The target is a DUF4402 domain-containing protein from Polaribacter. Its site combines strands and loops, offering a hydrophobic patch and backbone groups available for hydrogen bonding.

Target sequence: MKSLYKYDTYIKLLFLVALCYTKKTSGQPPVLPQRAITVYASQNLNFGLFYDSDGSGGSVTLDSQGNRTVTGTINTLPSYPGTPALFEIKLCQGRAITISYQPTSILTAANGDEIILEIGPTQKGGNGAVFATENNCNFITILRVGGTLIIPPNTKAGIFSGDFEISFDQQ

Starting 68-residue minibinder: MKFRYIVRYKDENGEEREAVFESDSLLEVIEKILKKFGDDISTKFIMPFLLSPEEAKEAEEEEKRRKQ

Computed backbone of the complex, before any changes:
């Protein structure tokens, strides 16, 4: 029988998995040719509030700097802006980071309607981009990630949800 | 007037669940949803809100009332 304590435990286990990545990389003796990367997600990707004025569909794009643009009959609410995802990346050893992600995902509402999420590009480039970092444990790189929502015609108002995955690998 | 939103999510066991959020204030119900899922879930979970034109008008009117 599962309880709310186990839900909290699952959240803590996911957090521990991230900590295990740091522990695996940080606990080694000297002279090891190994990678040490820590990633902390500090801000969610959020498109703010928007609506479709006549149901013709369109898109809302949030760039990596937080600017929104729309196409079709999509409109935004200026008082409710979006934010890019923010990742804080620390690389203690190594020279570069490769960014990878599933470029599209389906987001679903309770009524079964679907919209499409396109991830990126990131501040450092698109899927598969490589960027150089400081080889320094004291340096934290901030990476901003934007995206685009594609809203088909006749999509009903509602809340959509889904997951996306983005990975950072030391080269 | 009461605003009602349904959110689908996976619980601690990986099972699909629905949560219902209601309030007399549209902005309050949206804030409740963002509080629940924005604080407890990593950036791997995304939850956009598509408003109807009527809901968008109400949100702007509520914002004006909040600012006085």

Initially, binder loop residues 44–51 pair with the backbone of target Gly158, Phe160, Gly162, Phe164 and Phe50, while a binder strand and two helices add flanking contacts. Each round makes replacements in the parent, the best binder so far. All structures, and all gains, losses and neutral effects, are computational estimates rather than measurements. Residues belong to the binder unless assigned to the target.

## Round 1

With Tyr5→Ser + Ile30→Val + Pro48→Arg + Ala56→Glu, the binder is predicted to bind far less tightly. No reliable pose emerges. Pro48 normally sits against target Phe50, Leu107, Leu149 and Phe160, where a large, charged arginine plausibly fits poorly, although its effect is not isolated.

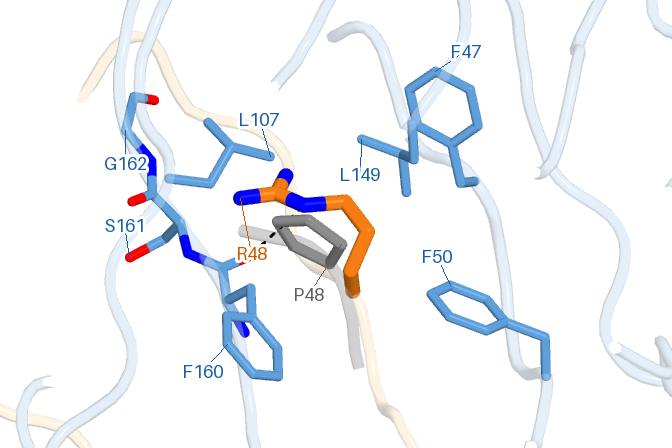
Pro48→Arg near target Phe50, Leu107 and Phe160, with the old side chain gray, the new one orange and target residues blue. The close-ups each come from a single predicted structure, whose polar contacts are dashed; the discussion ignores those that don't recur across predictions.

## Round 2

If the binder acquires Glu12→Val + Met47→Phe + Ala56→Trp, the complex is expected to be less stable. Trp56 extends the second helix's reach to target Phe50 and Thr76, but Lys44 loses its backbone bond to target Phe164. The added bulk may disturb the loop's seating.

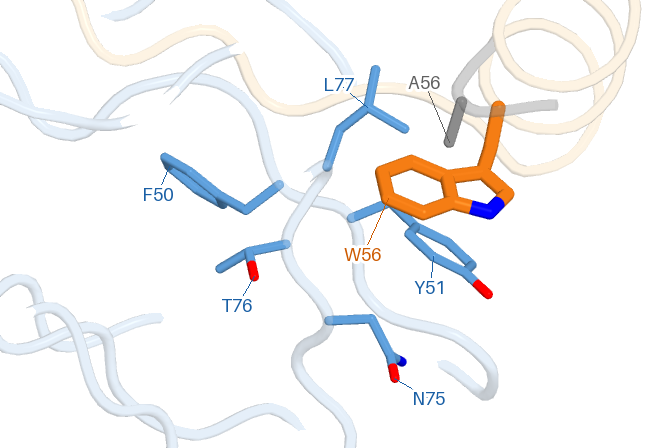
Ala56→Trp beside target Tyr51, Thr76 and Leu77.

## Round 3

Asp11→Glu + Phe45→Tyr + Phe49→Pro leaves the binder's predicted hold looser. The pose shifts: Tyr45 takes hydrophobic contacts formerly made by Ile46, and position 49 loses target Leu49. This suggests that the loop slips into a less favorable register.

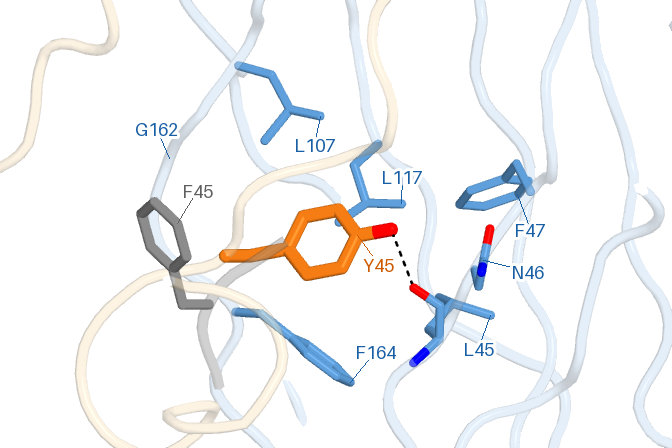
Phe45→Tyr among target Leu45, Leu107, Leu117 and Phe164.

## Round 4

The Leu50→Arg + Glu60→Leu variant is predicted to perform worse than the parent. Arg50 gains a salt bridge to target Asp52 and hydrogen bonds to nearby backbone but leaves target Tyr51, while position 60 still meets target Leu77. The new bonds bring no net benefit, and the contacts do not single out a cause.

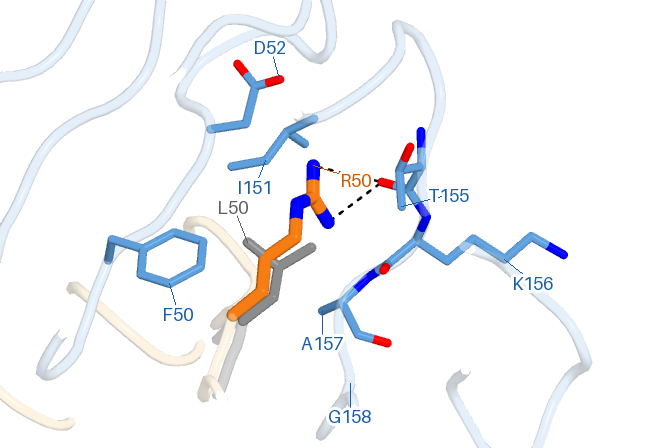
Leu50→Arg near target Asp52, Thr155 and Lys156.

## Round 5

With Glu12→Lys + Asp40→His + Leu50→Ala + Leu51→Phe, modelled binding is far weaker. The binder cannot be placed with confidence. Alanine is probably too short to reproduce the packing of Leu50 against target Phe50 and Phe160, though the other replacements may contribute.

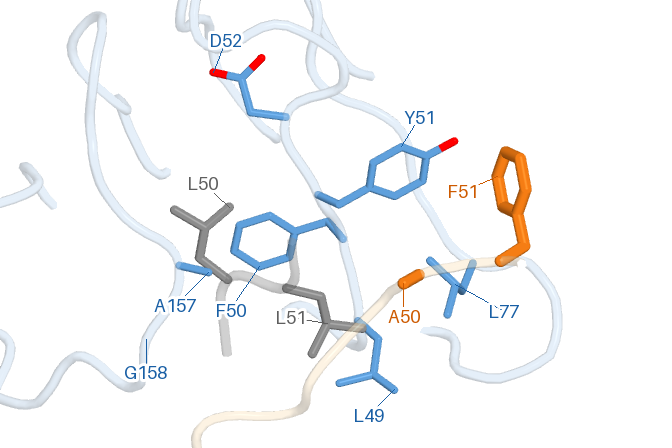
Leu50→Ala + Leu51→Phe, overlaid on the parent's pose, near target Leu49, Phe50 and Tyr51.

## Round 6

If the binder acquires Glu12→Val + Leu50→Lys, the complex is expected to be about as stable as before. Position 12 makes no lasting contact. Lys50 still lies against target Phe50 and Phe160 and bonds to the backbone of target Thr155, so its hydrocarbon stem may stand in for leucine. The starting design remains the parent.

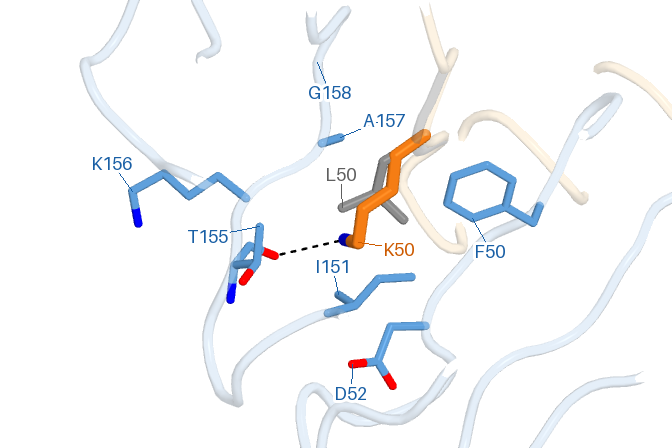
Leu50→Lys beside target Phe50, Ile151 and Thr155.

## Round 7

Lys44→Gly + Met47→Leu leaves the predicted hold tighter, and both are carried forward. Gly44 preserves the backbone bond to target Phe164, which needs no side chain. Leu47 keeps target Ile159 and adds target Ser161. Either greater backbone freedom or better packing could account for the gain.

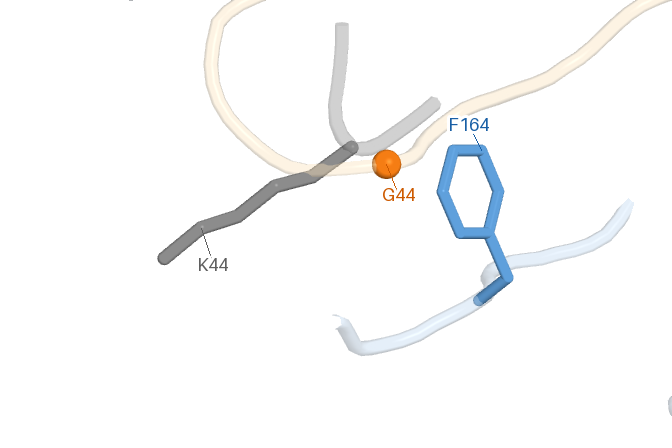
Lys44→Gly beside target Phe164, with the old binder overlaid on the new pose.

## Round 8

The Glu31→Thr + Phe49→Met variant is computed to perform on par with the parent and is not retained. Met49 keeps target Leu49 but loses target Ile159, while position 31 has no stable contact. An aromatic ring at 49 appears dispensable.

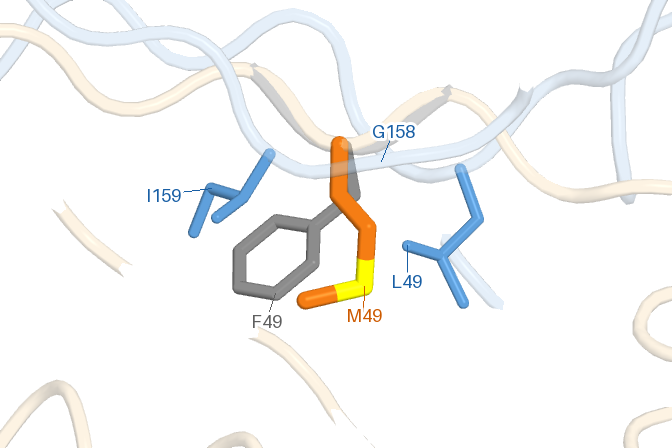
Phe49→Met near target Leu49 and Ile159.

## Round 9

With Leu50→Met + Arg66→His, the binder is predicted to bind less tightly. The pose moves, and position 50 loses target Tyr51, Ala157 and Phe160. Because neither residue at 66 engages the target steadily, poorer packing by the flexible methionine is the likelier cause.

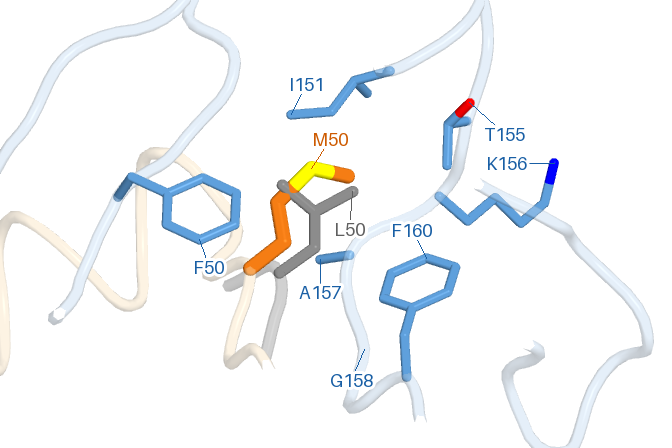
Leu50→Met near target Phe50, Ile151 and Phe160.

## Round 10

If the binder acquires Glu28→Asp + Ile33→Thr + Thr43→Pro + Glu60→Arg, the complex is expected to be more stable. This variant becomes the parent. Pro43 gains contact with target Ala41 and may stiffen the loop. Thr33 only grazes target Ile159, where isoleucine rested, Arg60 is marginal, and Asp28 has no lasting contact. Their contributions cannot be separated.

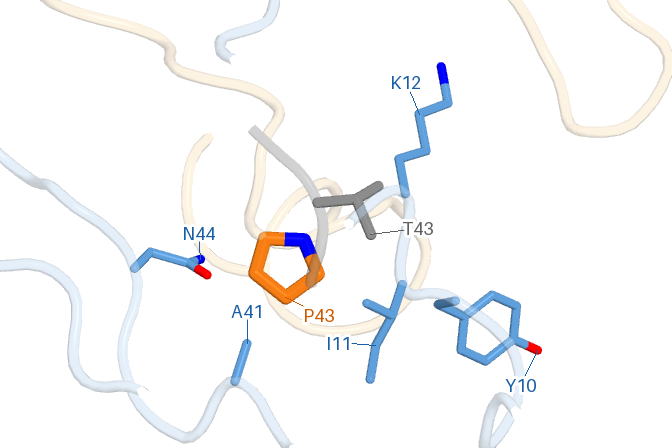
Thr43→Pro near target Ala41 and Asn44, with the old binder overlaid on the new pose.

## Round 11

Arg8→Pro + Leu50→Phe leaves the modelled hold far looser. Position 8 loses its hydrogen bonds to target Ala110 and Ser161, and proline, lacking a backbone NH, may distort the binder's strand. Phe50 touches more of the target than leucine does, but that need not mean a better fit.

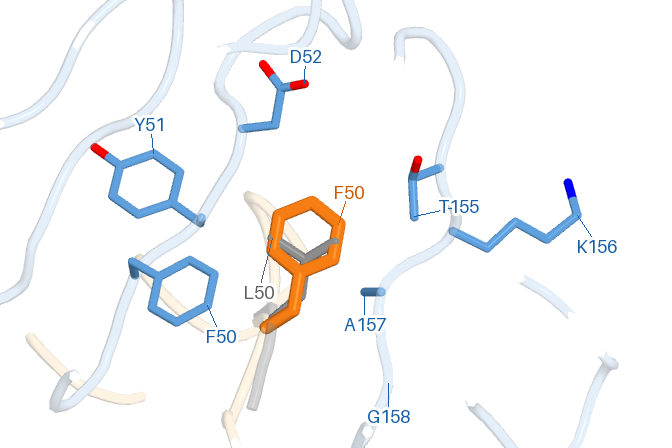
Leu50→Phe among target Phe50, Tyr51, Asp52 and Lys156.

## Round 12

The Arg8→Ile + Thr33→Asn + Pro43→Ser + Pro48→Arg variant is predicted to perform far worse than the parent. As in round 1, a design carrying Arg48 has no dependable pose, consistent with a penalty for burying charge. Removing the Arg8 and Pro43 side chains may also matter.

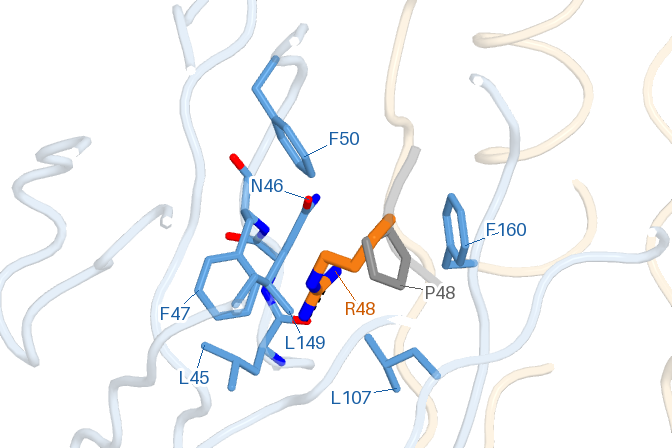
Pro48→Arg near target Phe47, Phe50, Leu107 and Leu149.

## Round 13

With Tyr5→Phe + Ser42→Glu + Phe45→Tyr, computed binding is far weaker. Phe5 loses target Gly158 but keeps target Ile159, Tyr45 stays against target Ser161 and Gly162, and Glu42 finds no steady partner. These small differences do not explain the loss.

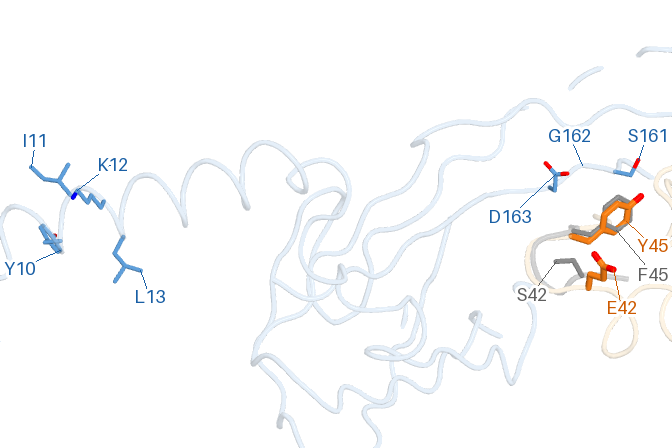
Phe45→Tyr + Ser42→Glu with target Lys12, Ser161 and Asp163.

## Round 14

If the binder acquires Asp39→Ser + Pro48→Ser, the complex is expected to be about as stable as before, so the parent stands. Ser48 gives up proline's hydrophobic packing but preserves the backbone bond to target Phe160. That packing may be dispensable, or offset by Ser39 brushing target residues 41–44 and Gly38 bonding to target Asn44.

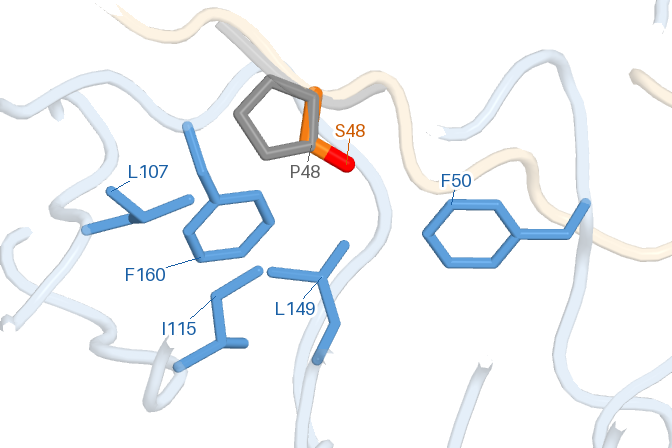
Pro48→Ser near target Phe50, Leu107 and Phe160.

## Round 15

Leu47→Ile + Ser52→Leu leaves the predicted hold far looser. Ile47 retains target Ile159 and Ser161, and Leu52 rests on target Ala157, which serine only skims. The contacts offer no clear explanation, though losing a serine suited to capping the second helix is one possibility.

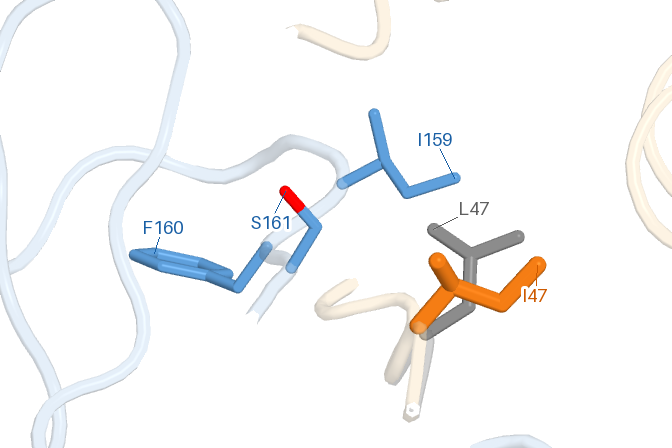
Leu47→Ile beside target Ile159, Phe160 and Ser161.

## Round 16

The Arg8→Glu + Pro53→Leu + Glu55→Met variant is predicted to perform far worse than the parent. Its placement is uncertain. Glutamate cannot donate arginine's hydrogen bond to the backbone of target Ala110, and replacing Pro53 may disturb packing against target Tyr51 and Ser53.

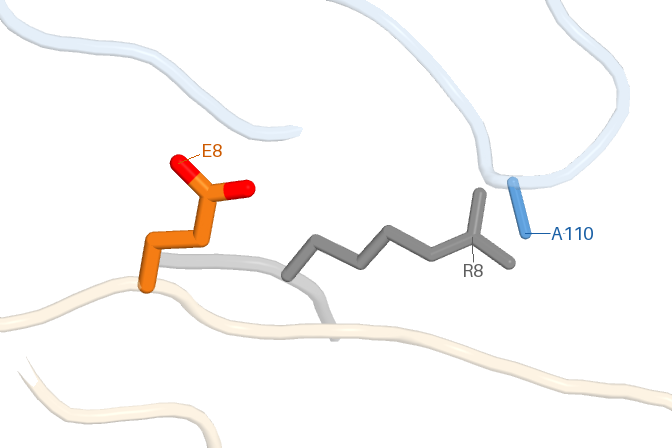
Arg8→Glu, overlaid on the parent's pose, beside target Ala110.

## Round 17

With Asp40→Asn + Ile41→Pro + Ile46→Val, the binder is predicted to bind more tightly, and all three are kept. Pro41 gains target Ser42 and Gln43, while Asn40 has no steady partner. The smaller Val46 retains target Leu45, Phe47, Leu107 and Leu117 and adds target Phe164. New backbone bonds from Phe37 and Ser42 to target Asn44 also suggest a better seated loop.

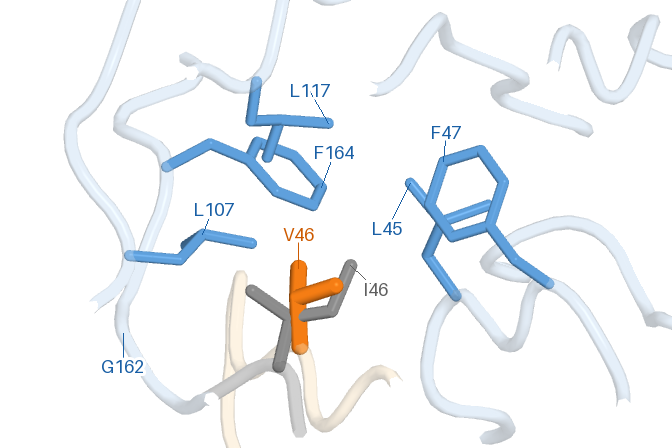
Ile46→Val among target Leu45, Phe47, Leu117 and Phe164.

## Round 18

If the binder acquires Leu27→Ala + Phe37→Tyr + Pro48→Ala + Leu51→Tyr, the complex is expected to be far less stable. Position 27 loses target Tyr80, and packing at 48 shrinks to target Phe50, while both tyrosines preserve the earlier contacts. Reduced hydrophobic contact across the helix and loop together may contribute.

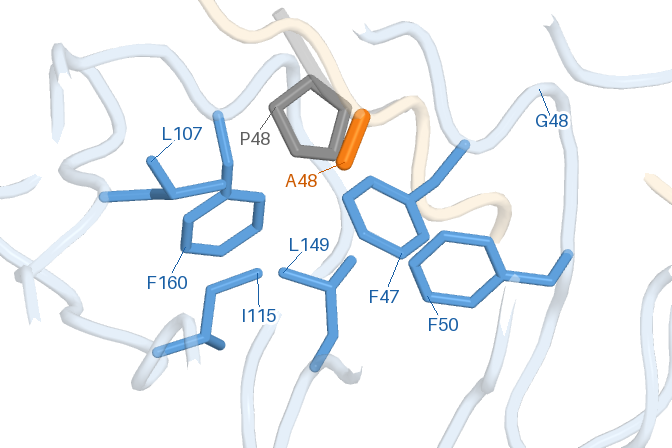
Pro48→Ala near target Phe50, Leu107 and Ile115.

## Round 19

Glu31→Asp + Pro48→Ala leaves the predicted hold about as it was, and the parent is retained. Ala48 again sheds most of its packing but keeps the backbone bond to target Phe160. Asp31 now hydrogen-bonds to target Tyr80, which Ile30 and Leu34 also contact. Unless these gains mask a large cost, Ala48 alone is unlikely to explain round 18.

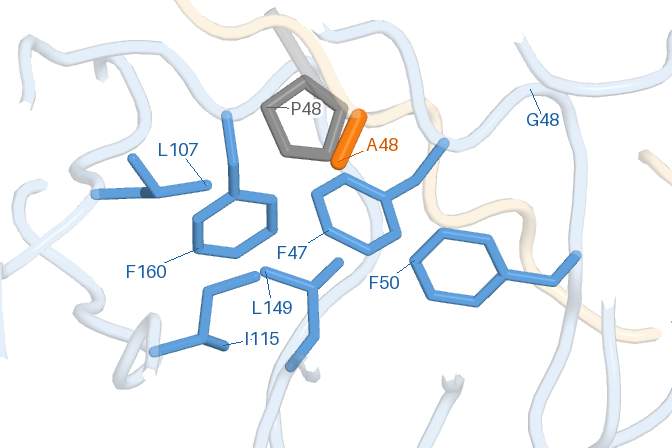
Pro48→Ala near target Phe50, Leu149 and Phe160.

## Final design

The best design is the round 17 variant: MKFRYIVRYKDENGEEREAVFESDSLLDVIEKTLKKFGDNPSPGFVLPFLLSPEEAKEAREEEKRRKQ

It carries Lys44→Gly + Met47→Leu from round 7, Glu28→Asp + Ile33→Thr + Thr43→Pro + Glu60→Arg from round 10, and Asp40→Asn + Ile41→Pro + Ile46→Val from round 17. It is predicted to bind far better than the starting design, with a confidently modelled interface.

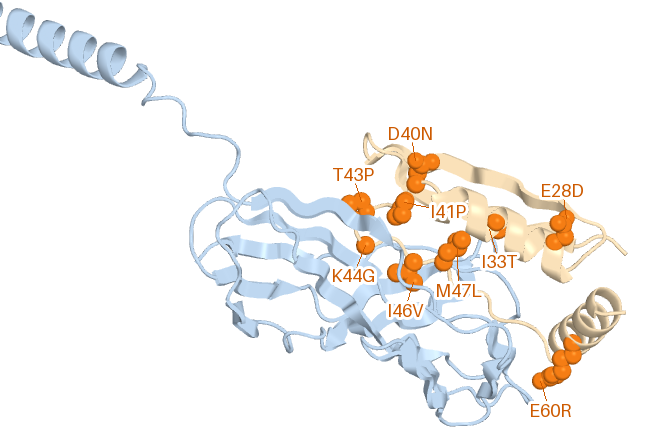
The final complex, with the target pale blue, the binder pale orange and side chains that differ from the start as orange spheres.

The predictions favor an extended binder loop whose backbone at 44, 46, 48, 50 and 51 pairs with the target. The preferred combination has prolines at 41 and 43, glycine at 44, valine at 46 in the hydrophobic patch, and leucine at 47. Position 48 suits a compact residue, with serine and alanine tolerated in some combinations. Position 49 accepts phenylalanine or methionine, and 50 leucine or lysine. Outside the loop, the favored designs keep Arg8 by target Ser161, Leu27 against target Tyr80 and Pro53 against target Tyr51.

The predictions disfavor arginine at 48, methionine at 50, tyrosine at 45 and loss of Arg8. Variants with alanine, arginine or phenylalanine at 50, or with Leu47→Ile + Ser52→Leu, also fare poorly. Because every replacement comes with others, these preferences remain inferences, and extra contacts alone do not ensure tighter predicted binding.